Nanobody design against a bacterial DUF5655 domain-containing protein

Target, a bacterial DUF5655 domain-containing protein: MDQNTLFFFNQKPEAIPLYEAFERRLLAELEGVIIQPQKSQITLKNRRVFGAVSFLAARKAKDRPDPYITITLGLNRREGSPRIDQASEPYPGRWTHHLVIGSVEEIDGELMAWVREAFEFAAAKR

Starting nanobody, numbered sequentially like the target: DVQLQASGGGSVQAGGSLRLSCVASQNVESIIIMGWYRQVPGSQRERVALILDDRKIYAGSVEGRFTISRDNAKNSIYLQMNNLKPEDSAVYYCRAITTHTYWGQGTQVTVSS

Modelled complex:
């Protein structure tokens, strides 16, 4: 994990084990991922942005685990799973999904399948 | 599961020192994050100090006055609190974060003017 990613987690260092588990799977399972830490999020991209990791409060405070991260994924469809905490369609055919992750067990095959779908959607765009 | 036992709290005058101890049921060097948090009644627990690998992270209000350390032989972490101020009065809790988070019981620190 690089210095800029560590700097992003200065606000919530407790979340580092969650992010490291996610990053490890991300880099092991997808080729050509660019990880770009920014002020309010860690942007995930190939040729285009496919997702992000942040502390977005996508769930009511009483239901947010401590620690947590929020994973954001862009899909060409609305995923209806109860694991999706918020979803919106900022443009026709482009759905943004937010998922609050509070344990390493939640970084599972289902999540990584959605991550791959978002990655492939972004890669297919011109 | 990680079991944590915190101790070392007490009452001191402003400017005094205390050393908190936290004994873990697992080797502390195998735990990714350990640290100290504090809470006054009616408020949320706030981070005081953490050890993350080799890094030590402090709340701005305690930096330069508090030192977190680890003793692997005793499976313990410590918080050396120097130049204590009345606003440092709180219940102090140790925490371990592995794949799950674990809390010790609190130990009261009271600093009088």
């Amino acid at each position: 994990m690089d210095q800029n990613t560590l700097f992003f987690f200065n606000q919530k260092p407790e979340a580092i084990p969650l992010y490291e588990a996610f990053e490890r799977r991300l880099l092991a399972e997808l080729e050509g991922v660019i990880i770009q830490p920014q002020k309010s999020q860690i942007t995930l991209k190939n040729r285009r942005v496919f997702g992000a990791v942040s502390f977005l409060a996508a769930r009511k405070a009483k239901d947010r685990p401590d620690p947590y991260i929020t994973i954001t994924l862009g899909l060409n469809r609305r995923e209806g799973s109860p694991r999706i905490d918020q979803a919106s369609e900022p443009y026709p055919g482009r759905w943004t999904h937010h998922l609050v992750i509070g344990s390493v067990e939640e970084i599972d095959g289902e999540l990584m399948a959605w991550v791959r779908e978002a990655f492939e959607f972004a890669a297919a765009k011109r | 599961d990680v079991q944590l036992q915190a101790s070392g709290g007490g009452s001191v005058q402003a400017g005094g020192s205390l050393r908190l101890s936290c004994v873990a049921s697992q080797n502390v060097e195998s735990i990714i994050i350990m640290g100290w948090y504090r809470q006054v009644p009616g408020s949320q627990r706030e981070r005081v100090a953490l050890i993350l690998d080799d890094r030590k992270i402090y709340a701005g209000s305690v930096e330069g006055r508090f030192t977190i350390s680890r003793d692997n032989a005793k499976n313990s972490i410590y918080l050396q609190m120097n130049n204590l101020k009345p606003e440092d009065s709180a219940v102090y809790y140790c925490r371990a974060i592995t794949t799950h988070t674990y809390w010790g019981q609190g130990t009261q620190v009271t600093v009088s003017s």

All structures and binding effects here are computed, not measured, and may be mistaken.

Step 1 changes Ile32 to Pro in the binder's CDR1, where the isoleucine rests on Pro17 in a target helix. Benchmarked against the starting design, the variant ranks higher for predicted binding and becomes the baseline. Pro32 only grazes Pro17, while binder His100 gains contact with target Glu105 and binder Arg47 leaves target Pro13. The benefit may be indirect, through the way the binder sits.

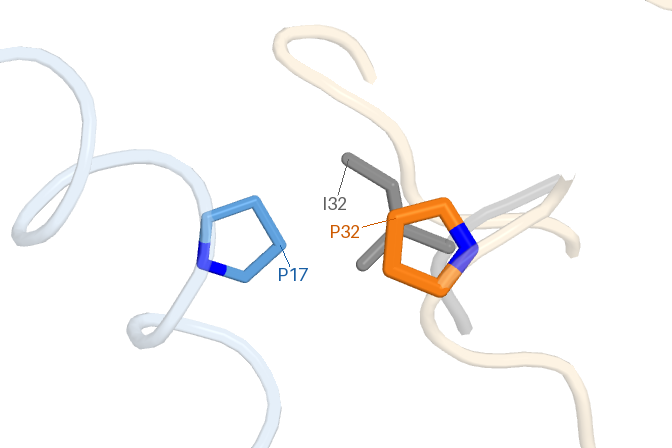
Ile32 to Pro beside target Pro17, with the old side chain gray, the new one orange and target residues blue. Only one of the repeated predictions is pictured each time, with dashes for its possible hydrogen bonds; only those that persist from model to model count as bonds in the text.

Step 2 combines Ile57 to Trp in CDR2 with Ile97 to Tyr and Thr101 to Met in CDR3. Ile57 lies against target Pro13, Ile97 against target Glu14 and Pro17, and Thr101 brushes target Asp66. Predicted binding moves sharply downward, and the baseline stays. The variant has no reliable docked position. All three side chains grow, so crowding is plausible, but none can be singled out.

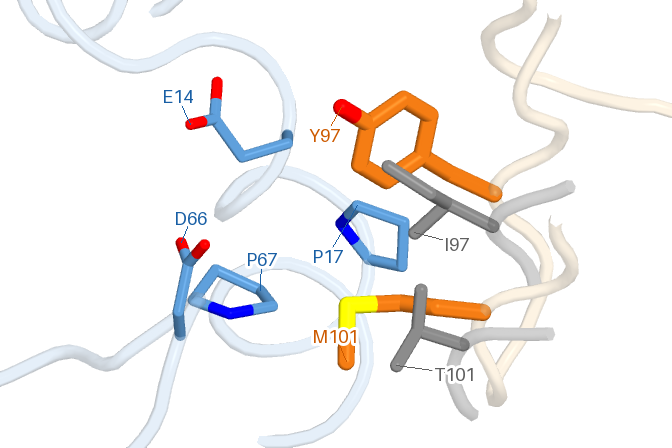
Ile97 to Tyr and Thr101 to Met near target Glu14, Pro17, Asp66 and Pro67.

Step 3 tries Ile97 to Trp alone, at the contact with target Glu14 and Pro17. Carrying this replacement, the binder forms a predicted interaction far weaker than the baseline's, and the change is dropped. No dependable binding geometry emerges. With its present neighbors, the position may be unable to accommodate the large indole ring.

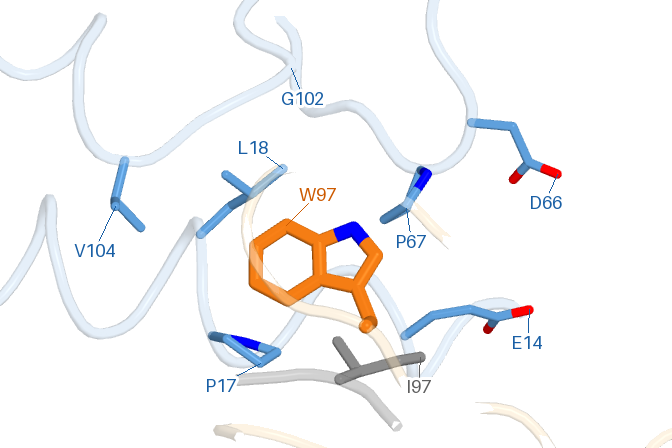
Ile97 to Trp among target Glu14, Pro17, Leu18, Pro67 and Val104.

Step 4 makes two CDR3 replacements, Thr99 to Gln and His100 to Val. Thr99 sits against target Val104, and His100 touches and hydrogen-bonds to target Glu105. Following these changes, predicted binding is greatly reduced, so the baseline holds. Gln99 only skims target Ser103 and Val104, and Val100 makes no lasting contact. Binder Arg47 and Leu52 pick up target Pro13 and Ile16, but binder Asp53 comes near the like-charged target Glu20. A looser hold on this target loop probably contributes to the loss.

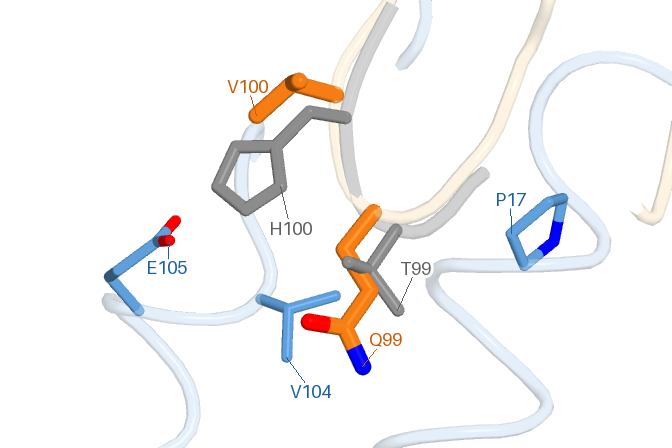
Thr99 to Gln and His100 to Val near target Pro17, Val104 and Glu105.

Step 5 brings together Ile33 to Leu in CDR1, Ile97 to Trp and Thr99 to Asn. The old residues touch, in order, target Pro17, target Glu14 and Pro17, and target Val104. The modelled complex binds more tightly than the baseline, and all three replacements carry forward.

Leu33 covers target Glu14 and Pro17, and Trp97 reaches target Pro17, Leu18 and Pro67. Asn99 lies along target Ser103 and Glu105 and hydrogen-bonds to the Val104 backbone. Binder Arg47, Leu50 and Leu52 add contacts with target Pro13, Glu14 and Pro17 respectively, while His100 lets go of Glu105. Since Trp97 fared badly alone, one or both companions apparently allow its ring to settle on this nonpolar patch.

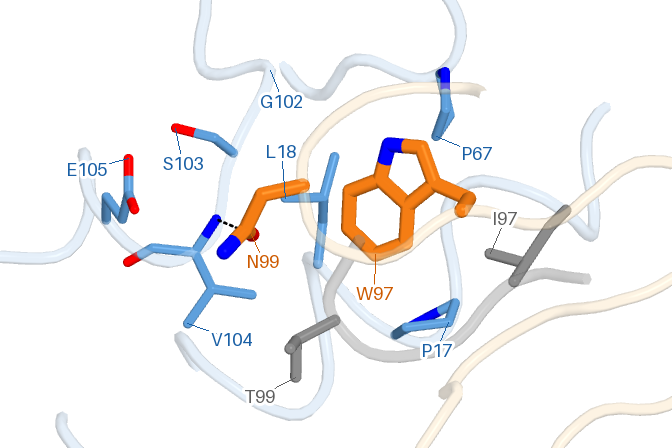
Ile97 to Trp and Thr99 to Asn with target Pro17, Leu18, Pro67, Ser103, Val104 and Glu105.

Step 6 changes Lys56 to Leu, a CDR2 position with no persistent target contact. Benchmarked against the baseline, the variant ranks about equally for predicted binding, and Lys56 is retained. Leu56 also stays clear of the target, though binder Leu52 gains contact with target Pro13. The side chain at 56 is probably too far away to matter much.

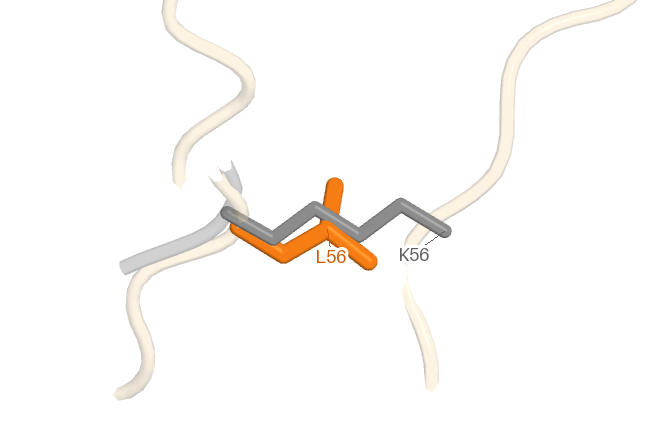
Lys56 to Leu, with no target residue close enough to be drawn.

Step 7 pairs Asp53 to Ser with Ile57 to Glu in CDR2. Asp53 sits near the negative charge of target Glu20, and Ile57 rests on target Pro13. The direction for predicted binding is steeply downward, and neither is kept. The variant finds no convincing placement. Removing a like charge should be favorable, so the likelier cost is a carboxylate against the nonpolar proline ring, although the two changes are not separated.

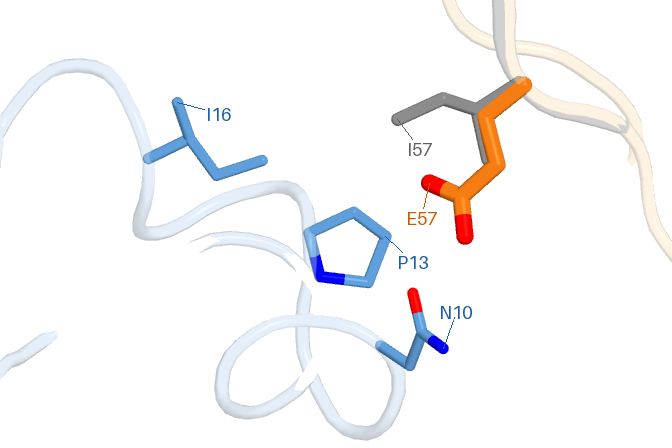
Ile57 to Glu, overlaid on the baseline pose, near target Asn10, Pro13 and Ile16.

Step 8 changes Asn99 to Leu. The asparagine lies against target Ser103 and Glu105 and bonds to the Val104 backbone. With leucine there, the predicted interaction is much weaker than the baseline's, so Asn99 stays. The complex has no trustworthy geometry. Leucine is similar in size but its side chain cannot hydrogen-bond, which suggests that this target loop needs a polar partner.

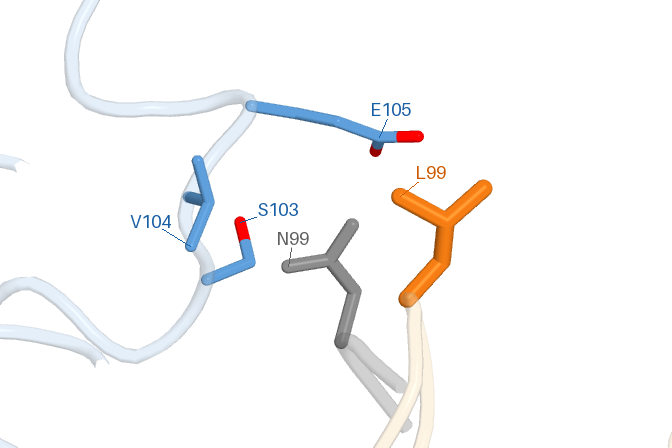
Asn99 to Leu, overlaid on the baseline pose, beside target Ser103, Val104 and Glu105.

Step 9 combines Ser30 to Asp in CDR1 with Ile57 to Arg. Ser30 has no regular contact with the target, while Ile57 covers target Pro13. Following the pair, predicted binding is strongly reduced, and the baseline is unchanged. Docking is again uncertain. A long, charged side chain may suit Pro13 poorly, though Asp30 could also be unwelcome near an acidic target surface.

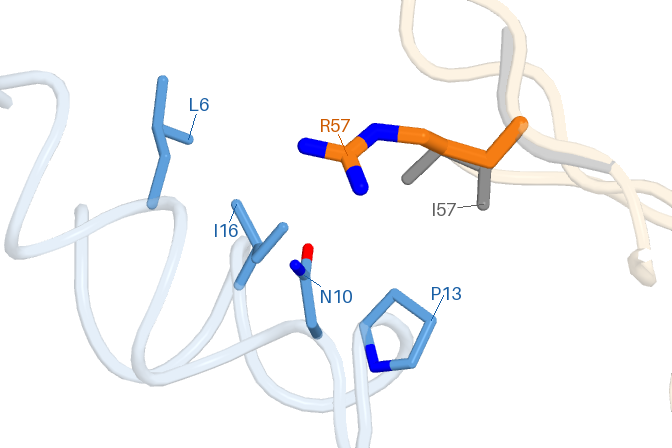
Ile57 to Arg, overlaid on the baseline pose, near target Leu6, Asn10, Pro13 and Ile16.

Step 10 changes Asp53 to Gly and Thr101 to Ser. Asp53 is close to target Glu20, and in this baseline Thr101 hydrogen-bonds to the backbone of target Asp66. The complex is predicted to bind more tightly, and the variant becomes the baseline. Gly53 makes no stable contact and Ser101 only brushes Asp66. Relief of the repulsion with Glu20 is a plausible explanation, but neither replacement is tested alone.

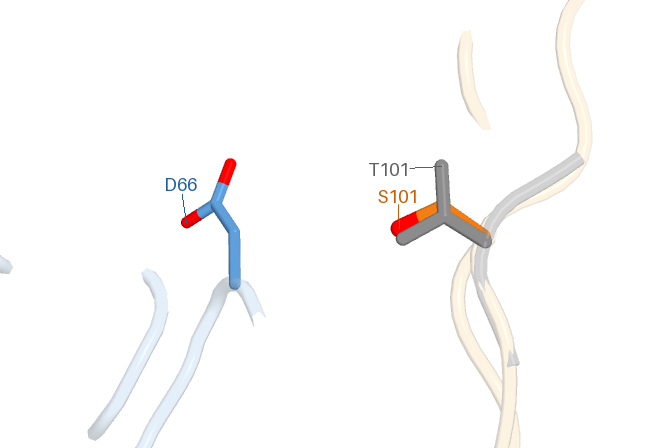
Thr101 to Ser beside target Asp66.

Step 11 introduces Arg55 to Lys and Ile57 to Gln in CDR2, with Arg95 to Phe in CDR3. Arg55 leans on target Leu6 and forms a salt bridge with Glu20, and Ile57 touches target Pro13. Arg95 binds target Asp66 through a salt bridge and a backbone hydrogen bond. Against the baseline, the variant ranks far lower for predicted binding and is discarded. It has no well-defined bound position. Phenylalanine cannot pair with Asp66, lysine has less reach than arginine, and glutamine is more polar than isoleucine, so any of the three could contribute.

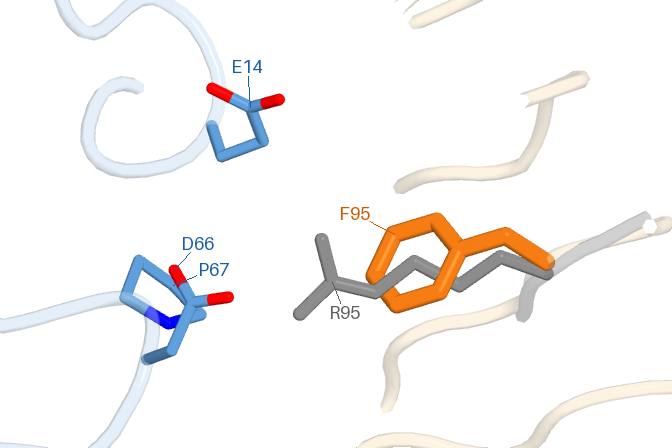
Arg95 to Phe, overlaid on the baseline pose, near target Glu14, Asp66 and Pro67.

Step 12 changes Leu33 to Val and Arg95 to Pro. Leu33 now rests on target Glu14, and Arg95 holds target Asp66. Predicted binding heads far downward, leaving the baseline in place. No reliable complex is modelled. Proline removes the charge pairing and may distort the strand entering CDR3, while the shorter valine may fall short of Glu14.

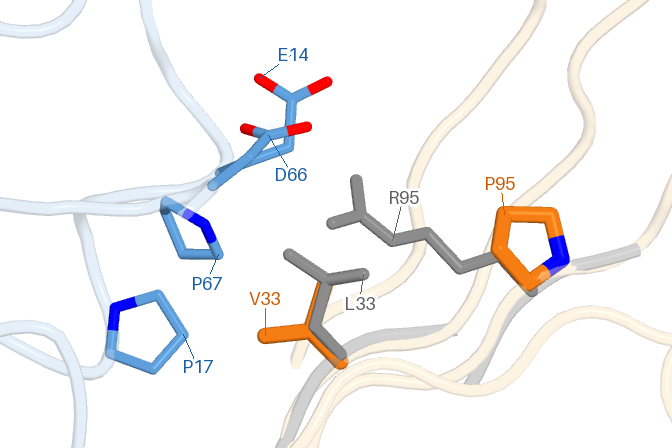
Leu33 to Val and Arg95 to Pro, overlaid on the baseline pose, near target Glu14, Pro17, Asp66 and Pro67.

Step 13 tries Arg55 to Asn alone, at the residue that touches target Leu6 and pairs with target Glu20. Carrying Asn55, the binder forms a much weaker predicted interaction, so Arg55 is retained. Asn55 scarcely reaches Leu6, the salt bridge is gone, and the binder shifts. Its Pro32 and Leu52 leave target Pro17, and Arg95 loses its backbone bond to target Asp66. Binder Leu33, Trp97 and His100 gain contacts with target Pro17, Glu14 and Glu105 respectively, but these do not compensate. Arginine's length and charge appear to anchor this edge of the interface.

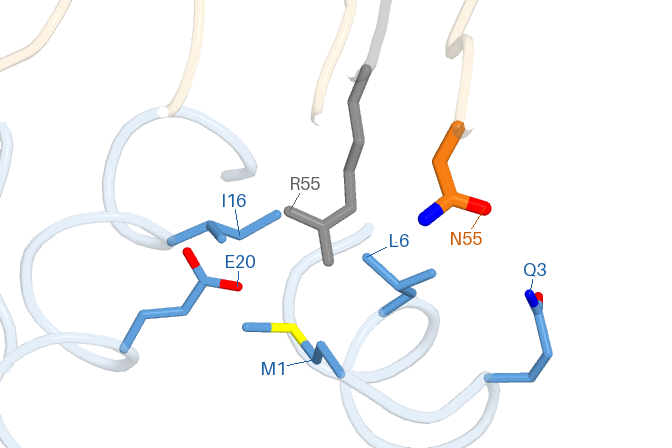
Arg55 to Asn near target Leu6, Ile16 and Glu20.

Step 14 combines Pro32 to Lys, Leu52 to Ile and Ile57 to Leu. On the target helix, Pro32 touches Pro17, Leu52 touches Ile16 and Pro17, and Ile57 touches Pro13. Following these replacements, predicted binding is reduced, and the baseline stands. All of those contacts survive, with Lys32 adding target Val104 and Ile52 adding target Pro13. The contacts alone do not explain the decline.

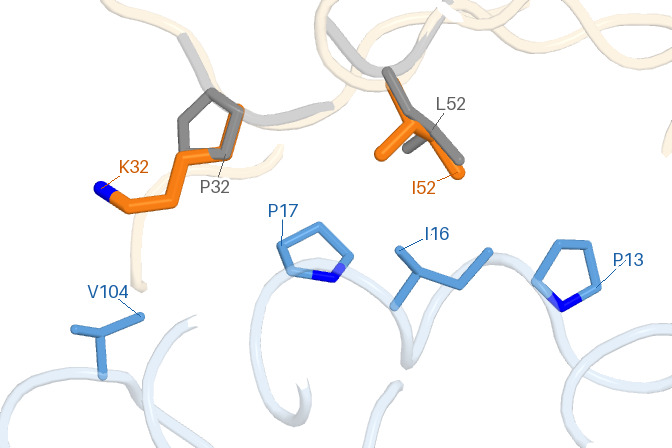
Leu52 to Ile and Pro32 to Lys with target Pro13, Ile16, Pro17 and Val104.

Step 15 makes Leu33 to Glu, Ile57 to Leu and Asn99 to Gly. Leu33 and Ile57 rest on target Glu14 and Pro13, while Asn99 lies along target Ser103 and hydrogen-bonds to Glu105 and the Val104 backbone. The complex is predicted to bind far less tightly than the baseline, and the set is dropped. Its geometry is unresolved. Glu33 would put a negative charge next to Glu14, and glycine has no side chain to bond with the loop, so both are plausible liabilities.

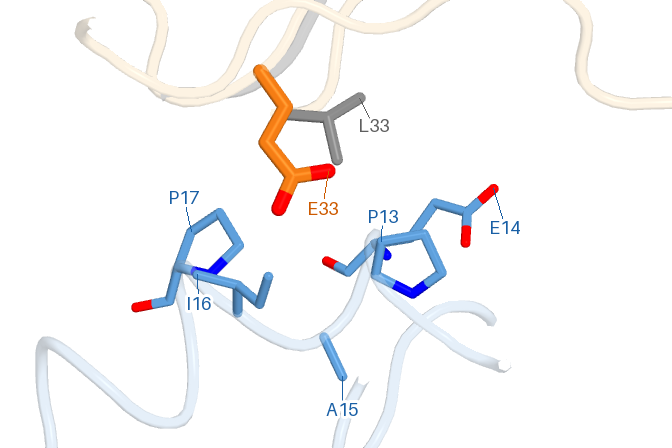
Leu33 to Glu, overlaid on the baseline pose, near target Pro13, Glu14 and Pro17.

Step 16 pairs Arg55 to Tyr with Asn99 to Ala. Arg55 engages target Leu6 and Glu20, and Asn99 engages the target loop from Ser103 to Glu105. Benchmarked against the baseline, the variant ranks much lower for predicted binding and is not adopted. No credible docking results. Tyrosine cannot form the salt bridge and alanine cannot make the side-chain hydrogen bonds, consistent with the losses seen when each position changes alone.

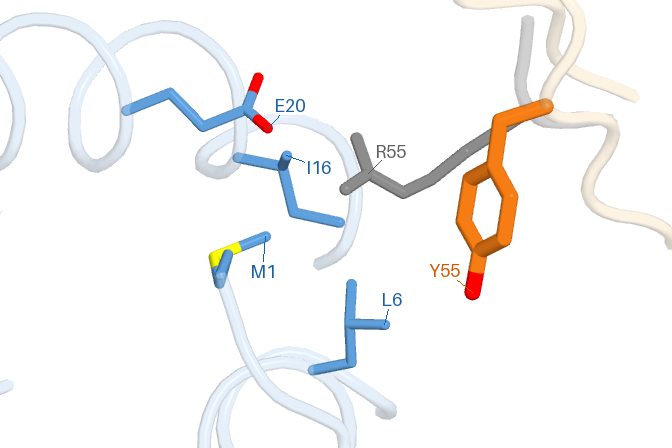
Arg55 to Tyr, overlaid on the baseline pose, near target Leu6, Ile16 and Glu20.

Step 17 combines Leu33 to Tyr, Arg95 to Pro and Ser101 to Thr. Leu33 contacts target Glu14, Arg95 is bonded to target Asp66, and Ser101 lightly touches that same aspartate. Predicted binding turns sharply downward, and the baseline remains. The binder's placement is unreliable. Pro95 is shared with step 12 and is the natural suspect, so the result says little about an aromatic ring at 33.

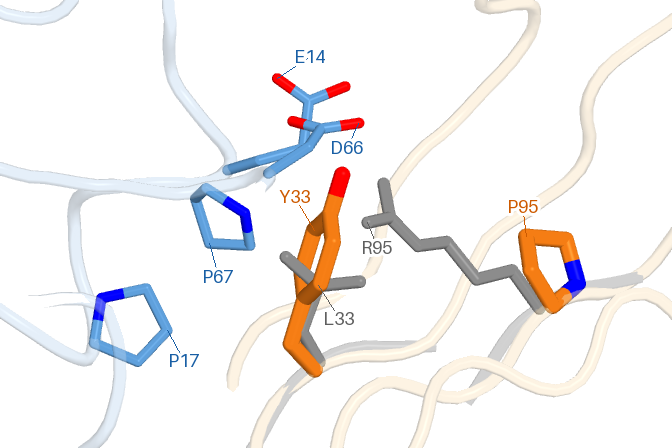
Leu33 to Tyr and Arg95 to Pro, overlaid on the baseline pose, near target Glu14, Pro17, Asp66 and Pro67.

Step 18 changes Pro32 to Tyr and Leu33 to Phe in CDR1, where the old residues rest on target Pro17 and Glu14 respectively. Carrying both, the binder forms a stronger predicted interaction than the baseline, and both are kept. Tyr32 spans target Pro17 and Val104, and Phe33 spans target Glu14 and Pro67. Each ring bridges the helix and a neighboring loop, probably burying more nonpolar surface, though their separate contributions are unknown.

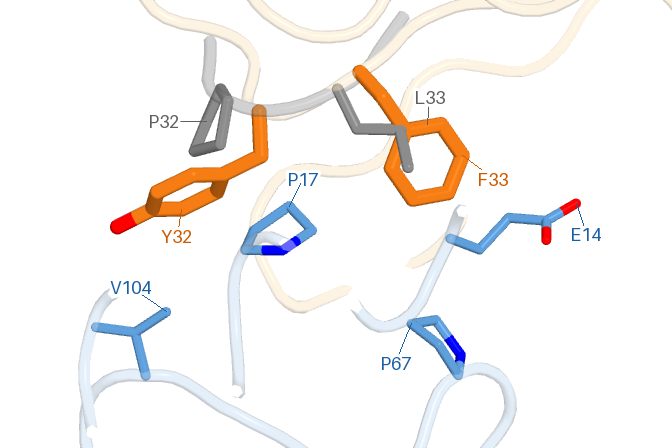
Leu33 to Phe and Pro32 to Tyr with target Glu14, Pro17, Pro67 and Val104.

The step 18 design is the best overall, with a confidently modelled interface and far better predicted binding than the start. It carries Tyr32, Phe33, Gly53, Trp97, Asn99 and Ser101.

Its sequence is: DVQLQASGGGSVQAGGSLRLSCVASQNVESIYFMGWYRQVPGSQRERVALILGDRKIYAGSVEGRFTISRDNAKNSIYLQMNNLKPEDSAVYYCRAWTNHSYWGQGTQVTVSS

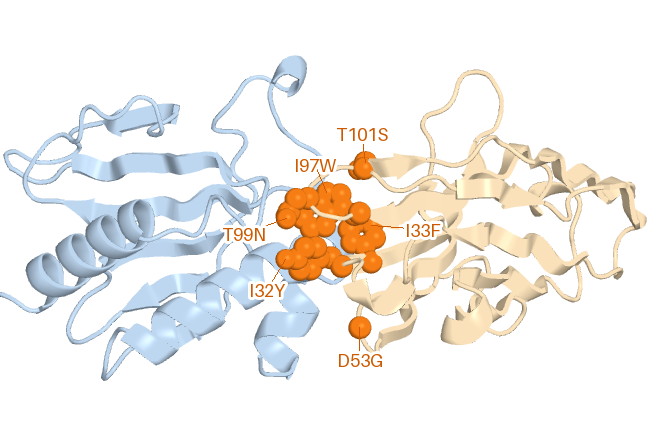
The whole final complex, with the target pale blue, the binder pale orange and side chains that differ from the start as orange spheres.

The predictions favor nonpolar cover over the target's helix from Pro13 to Leu18 and over nearby Pro67 and Val104. Binder Leu50, Leu52 and Ile57 supply aliphatic contacts, and Tyr32, Phe33 and Trp97 supply rings, with Trp97 favored only alongside the changes at 33 and 99. The target's acidic residues are best met by arginines: Arg55 at Glu20, Arg95 at Asp66, and framework Arg47 at Glu14, which also accepts a hydrogen bond from binder Tyr37. Arg47 and Tyr37 are never varied. At 99, the predictions favor a short amide that hydrogen-bonds to target Val104 and Glu105.

They disfavor giving up Arg55 or Asn99, each costly to replace on its own. Every variant that alters Arg95 or Ile57 also loses predicted binding, though always in company with other changes. Acidic side chains at 33 and 53, facing target Glu14 and Glu20, are probably best avoided as well.